# Side-chain swaps in a minibinder against a DUF4258 protein

The target is a DUF4258 domain-containing protein from the DPANN group.

Target sequence: MKIINIEMHAFFRMIERGQRYGLDYIETKERAFNTVRSGRFAARKHLSKKHKTYCSYFSDNLSFFVVCLERDDKILIKTVIIEEGKE

Starting minibinder: MYRITATAVDDPSKTYSKEARENSNGDLYALMKTKDGDYVFVAFQRDKETGEFNLVEQKASDGTPFTATLEKL

All structures and binding effects described here are computational predictions that remain to be tested by experiment.

## 1. Asn25→Arg and Lys59→Pro

The first design combines Asn25→Arg in a binder loop with Lys59→Pro in strand 5, and the predicted effect is negative relative to the starting baseline. Originally, Asn25 rests against target Asp24 and hydrogen-bonds to the backbone of target Leu23, while Lys59 lies against target Phe11. The variant cannot be placed reliably. Proline lacks a backbone amide hydrogen and may disturb the strand, but either swap could be responsible.

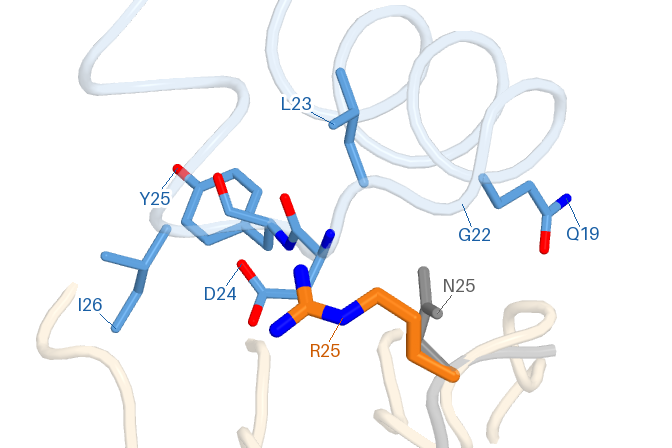
Asn25→Arg overlaid on the baseline pose near target Gln19, Leu23 and Asp24, with the old side chain gray, the new one orange and target residues blue. Only one of the repeated predictions is pictured each time, with dashes for its possible hydrogen bonds; the text counts only contacts that most of the models share.

## 2. Val40→Leu and Ser61→Asn

Pairing Val40→Leu in strand 4 with the loop swap Ser61→Asn is predicted to be damaging. Both original residues adjoin target Met8, although Val40 only grazes it. Larger side chains might fit poorly here, but the model offers no dependable arrangement in which to check this.

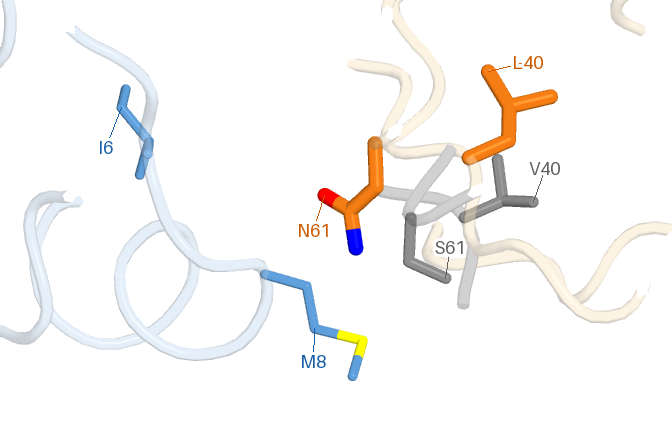
Ser61→Asn and Val40→Leu with target Ile6 and Met8.

## 3. Arg21→Trp and Ala43→Asn

For Arg21→Trp in a loop and Ala43→Asn in strand 4, the predicted effect is negative. Binder Arg21 contacts target Phe12 and forms a salt bridge with target Glu16, while Ala43 brushes target Tyr25. Tryptophan cannot preserve that charge pair, and asparagine adds polar bulk beside an aromatic ring. Either could matter, since the variant's placement is uncertain.

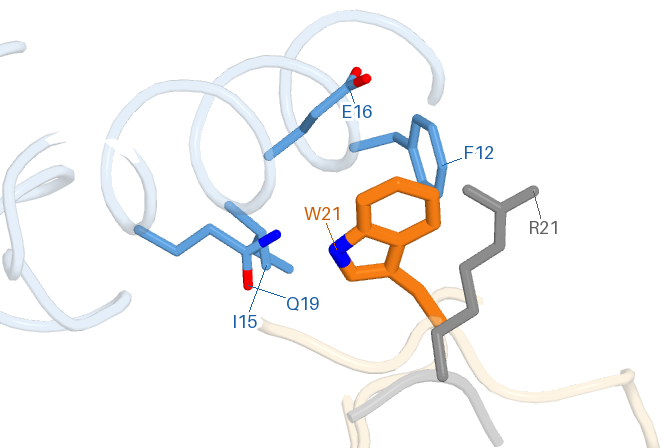
Arg21→Trp with target Phe12, Ile15, Glu16 and Gln19.

## 4. Asp27→Asn and Phe41→Ile

Asp27→Asn in strand 3, together with Phe41→Ile in strand 4, is predicted to be damaging. In the baseline, Asp27 touches target Ile15 and hydrogen-bonds to the backbone of target Tyr25, and Phe41 nestles among the target's Phe11, Phe12 and Tyr25. The design removes both a charge and an aromatic ring, and no trustworthy complex emerges to distinguish their effects.

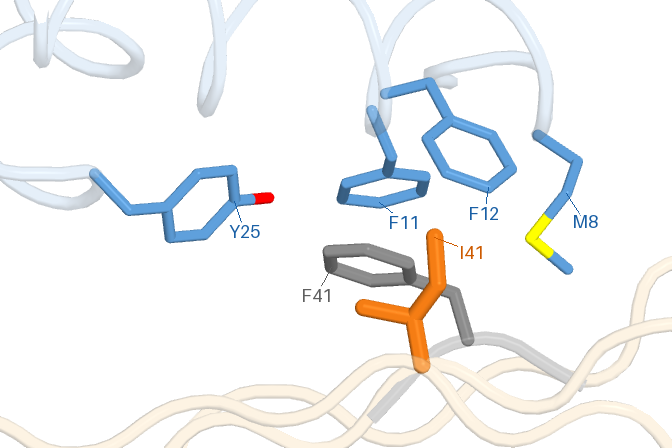
Phe41→Ile with target Met8, Phe11, Phe12 and Tyr25.

## 5. Phe41→Tyr and Ser61→Ile

The predicted effect of Phe41→Tyr with Ser61→Ile is negative. Tyrosine keeps the ring but may bring a hydroxyl into the target's aromatic cluster without a hydrogen-bond partner. Isoleucine, meanwhile, puts a branched hydrocarbon where serine meets target Met8. Neither new side chain has contacts that can be assigned with confidence.

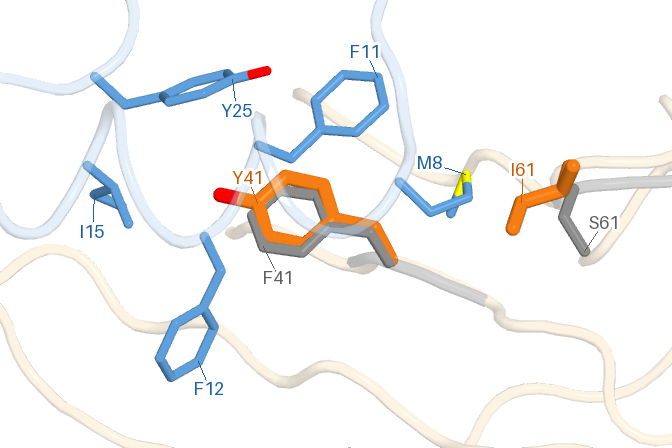
Phe41→Tyr and Ser61→Ile overlaid on the baseline pose, with target Met8, Phe11, Phe12, Ile15 and Tyr25.

## 6. Phe41→Val

On its own, Phe41→Val is predicted to be damaging. This single swap is enough to leave the binder without a well-defined position on the target. Valine is probably too short to reach across target Phe11, Phe12 and Tyr25. Together with the isoleucine and tyrosine designs, this suggests that the site prefers a large, wholly nonpolar ring.

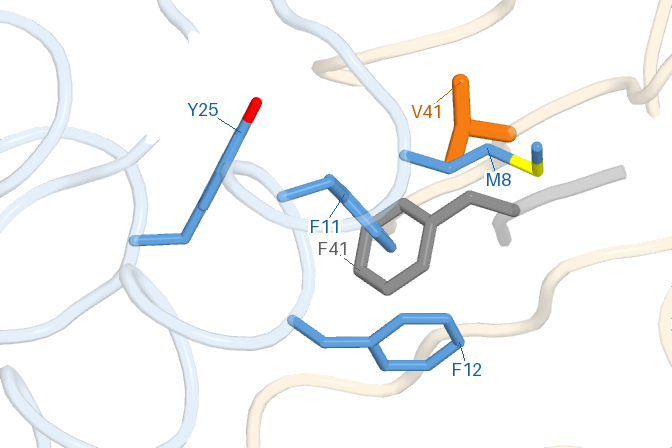
Phe41→Val with target Met8, Phe11, Phe12 and Tyr25.

## 7. Leu31→Phe and Val56→Tyr

Introducing Leu31→Phe in strand 3 and Val56→Tyr in strand 5 has a negative predicted effect. Binder Leu31 originally meets target His9, and Val56 meets target Ile26. Rigid rings may be harder to accommodate than these aliphatic groups, although the modelled complex is too uncertain to demonstrate crowding.

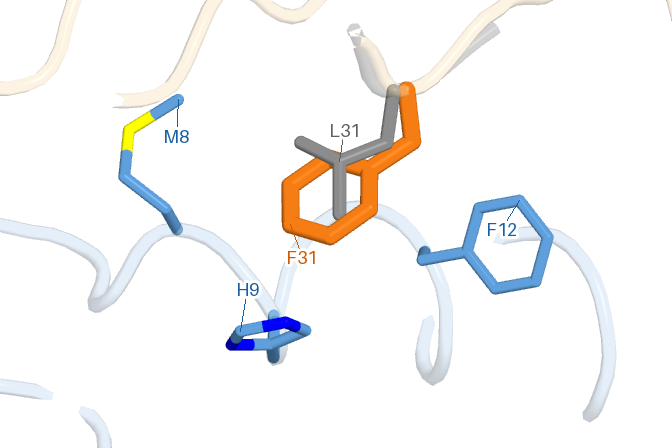
Leu31→Phe overlaid on the baseline pose, with target Met8, His9 and Phe12.

## 8. Ala43→Gly

The swap Ala43→Gly is predicted to be damaging. Alanine makes only glancing contact with target Tyr25, which hardly explains why the variant no longer docks convincingly. Glycine's flexibility may instead loosen strand 4, which also carries binder Phe41. The starting design remains the baseline.

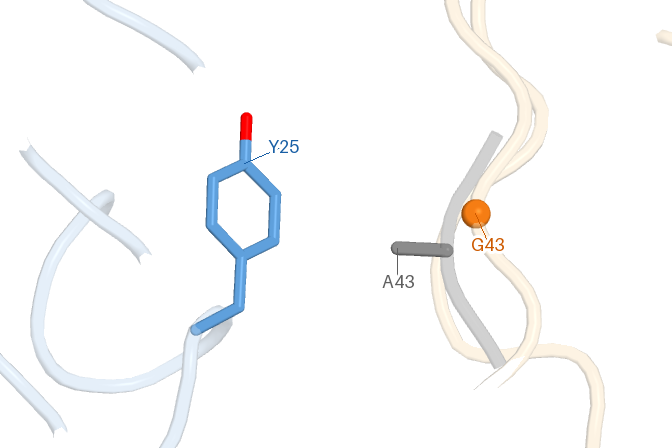
Ala43→Gly with target Tyr25.

## 9. Asn25→Val and Phe66→Tyr

With Asn25→Val in the loop and Phe66→Tyr in strand 6, the predicted effect is strongly positive, and this design becomes the baseline. Valine gives up the hydrogen bond to target Leu23 but spreads its contact across the target's Gln19, Gly22, Leu23 and Asp24. Nearby, binder Asn23 gains a hydrogen bond to target Gln19, and binder Asp27 shifts its packing from target Ile15 to Asp24 and Tyr25. Binder Arg21 loses both target Phe12 and its salt bridge to Glu16, so those interactions appear dispensable.

A compact side chain fitting the target loop is a plausible explanation, since binder position 66 makes no persistent contact before or after. The two swaps are not tested separately, however.

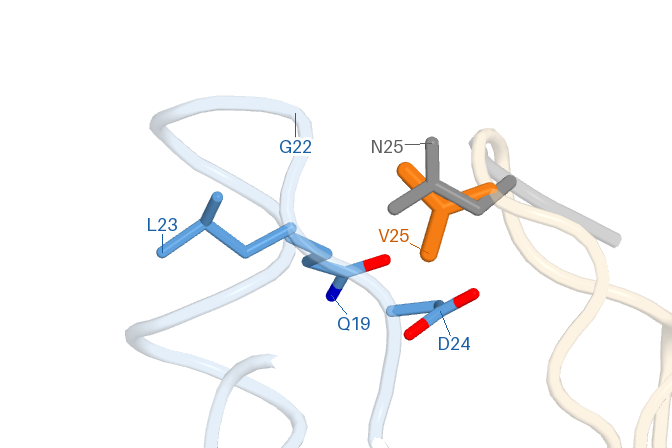
Asn25→Val with target Gln19, Gly22, Leu23 and Asp24.

## 10. Val25→Arg and Ala43→Tyr

Together, Val25→Arg and Ala43→Tyr are predicted to be severely damaging. Of valine's target partners, arginine retains only Asp24. Binder Asn23 stops packing against target Gln19, and binder Asp27 loses target Asp24 and its hydrogen bond to the Tyr25 backbone. The new Tyr43 reaches target Ile15 and Tyr25, and hydrogen bonds appear from binder Ser24 to target Gln19 and from binder Tyr39 to the target Ile6 backbone. These gains apparently cannot offset a poorer fit around the target loop.

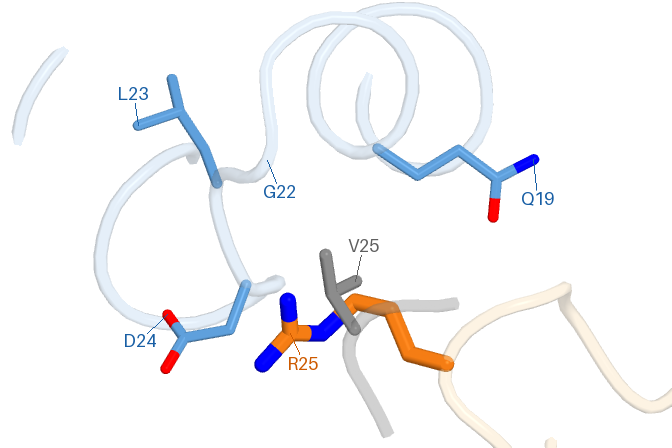
Val25→Arg with target Gln19, Gly22, Leu23 and Asp24.

## 11. Leu31→Met and Ser61→Asp

Leu31→Met with Ser61→Asp is predicted to be advantageous, and both swaps enter the baseline. Methionine keeps leucine's contact with target His9 and also reaches target Met8, perhaps because its unbranched chain adapts to the surface. Asp61 lies against target Met8 just as serine does, so the contacts do not reveal what it contributes.

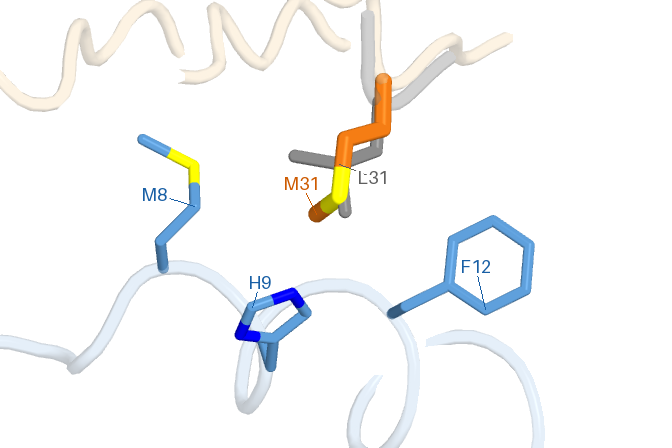
Leu31→Met with target Met8, His9 and Phe12.

## 12. Val25→Tyr and Phe41→Tyr

For Val25→Tyr combined with Phe41→Tyr, the predicted effect is strongly negative. In the baseline, Val25 fits against target Gln19 and the adjoining loop, while Phe41 contacts target Phe11 and Ile15. No credible binding geometry is found for the variant. Excess bulk at the loop and a hydroxyl in a nonpolar site are both possible causes, the latter consistent with design 5.

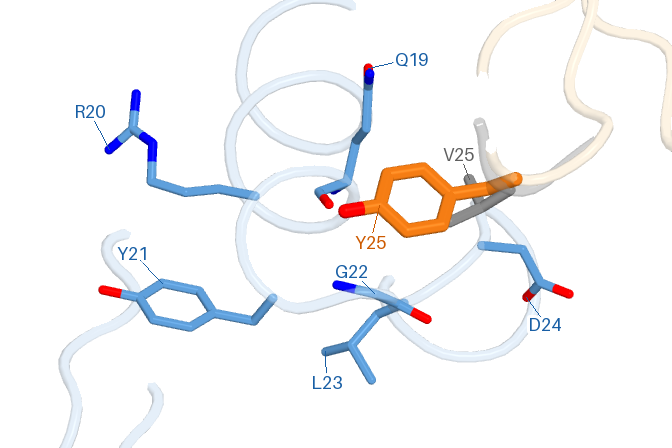
Binder Val25→Tyr overlaid on the baseline pose, with target residues Gln19 through Asp24.

## 13. Asp27→Thr

The single swap Asp27→Thr has a positive predicted effect and is carried forward. Aspartate lies against target Asp24 and Tyr25 and hydrogen-bonds to the latter's backbone, whereas threonine contacts target Ile15. Binder Gln45 now bonds to that backbone in place of target Asp24. Binder Met31 and Phe41 both gain target Phe12, while Met31 leaves target His9 and binder Tyr39 leaves target Met8.

Threonine may help by offering a methyl group to the hydrophobic helix face and by removing a negative charge beside target Asp24. Neutrality alone may not suffice, since asparagine here does not rescue design 4.

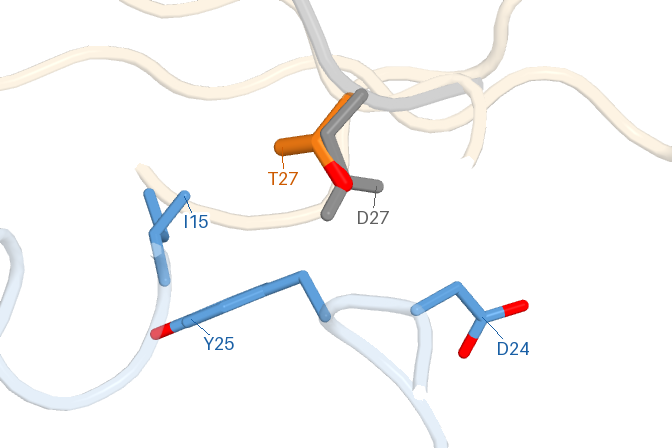
Asp27→Thr with target Ile15, Asp24 and Tyr25.

## 14. Val25→Arg and Met31→Leu

Combining Val25→Arg with the reversion Met31→Leu is predicted to be damaging. The contacts do not explain this: arginine keeps all of valine's partners, and leucine still meets target Met8 and Phe12. Binder Ser24 even gains a hydrogen bond to target Gln19, and binder Tyr39 regains target Met8. Additional contacts evidently do not guarantee better predicted binding.

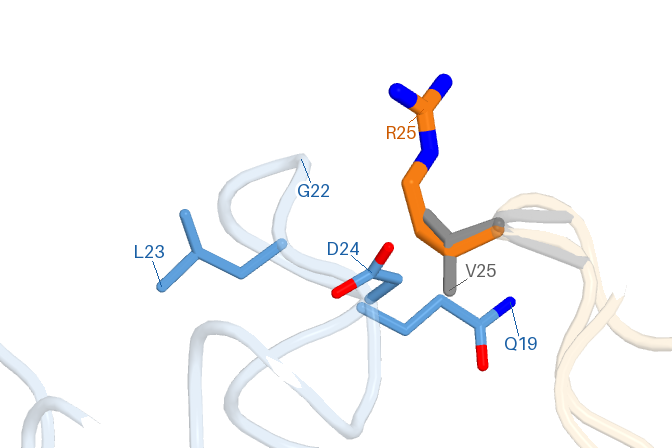
Val25→Arg beside target Gln19, Gly22, Leu23 and Asp24.

## 15. Tyr29→Met and Asp61→Tyr

When Tyr29→Met in strand 3 accompanies Asp61→Tyr, the predicted effect is negative. Each position keeps its target partners, Phe12 and Ile15 for residue 29 and Met8 for residue 61. Elsewhere, binder Ser24 gains a hydrogen bond to target Gln19, but binder Phe41 parts from target Phe12. Less complete aromatic packing may account for the result, though neither swap can be singled out.

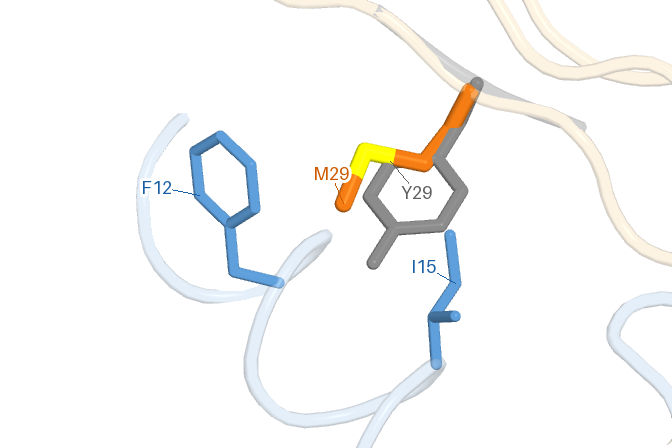
Tyr29→Met with target Phe12 and Ile15.

## 16. Glu57→Arg and Lys59→Glu

The charge reversals Glu57→Arg and Lys59→Glu in strand 5 are predicted to be highly damaging. Binder Glu57 contacts target Phe11 and Tyr25, hydrogen-bonds to that tyrosine and forms a salt bridge with target Lys29. Arginine makes only a backbone hydrogen bond with Lys29. Binder position 59 leaves target Phe11 and merely skims target Lys29 and Phe33.

The binder also shifts, bringing its Tyr29 and Ala43 against target Phe11. Its Phe41 exchanges target Phe12 for Met8, and its Asp61 loses Met8. A positive charge facing target Lys29 plausibly contributes to this displacement, as may the loss of lysine's long hydrocarbon stem against Phe11.

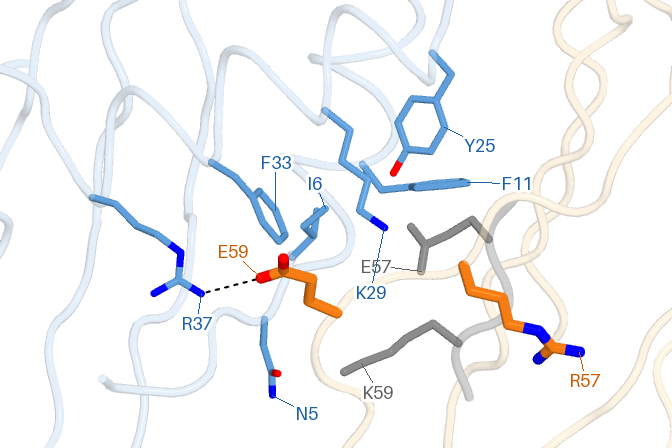
Glu57→Arg and Lys59→Glu with target residues including Phe11, Tyr25, Lys29 and Phe33.

## The resulting design and the target's preferences

Design 13 is the best overall, with a strongly positive predicted effect relative to the start. It carries Asn25→Val, Asp27→Thr, Leu31→Met, Ser61→Asp and Phe66→Tyr.

Final sequence: MYRITATAVDDPSKTYSKEARENSVGTLYAMMKTKDGDYVFVAFQRDKETGEFNLVEQKADDGTPYTATLEKL

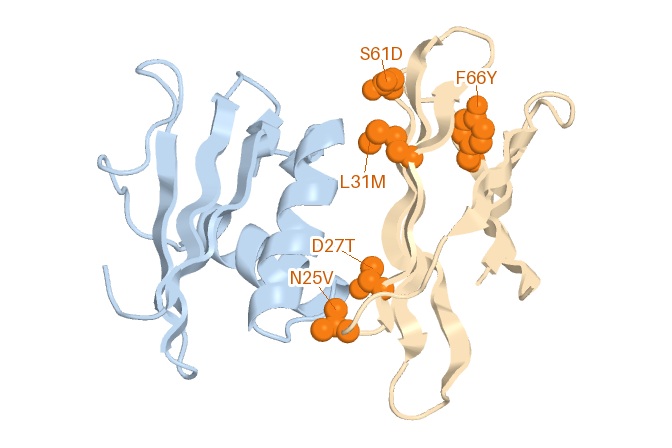
The whole final complex, with the target pale blue, the binder pale orange and side chains that differ from the start as orange spheres.

In this confidently modelled interface, the predictions favor largely nonpolar cover for the target's helical Met8, Phe11, Phe12 and Ile15. The binder supplies it through a phenyl ring at 41, tyrosine at 29, flexible methionine at 31 and small, neutral threonine at 27, flanked by Lys59 and Asp61. Around target Gln19 and the following loop, they favor compact valine at binder position 25, with hydrogen bonds from binder Asn23 and Gln45. Binder Val56 covers target Tyr25 and Ile26, and acidic Glu57 complements target Lys29.

Single swaps support Thr27 and argue against reducing Phe41 to valine or Ala43 to glycine. On the less direct evidence of paired swaps, the predictions also disfavor arginine or tyrosine at binder position 25, a hydroxyl at 41, added rings at 31 and 56, proline at 59, and reversed charges at 57 and 59.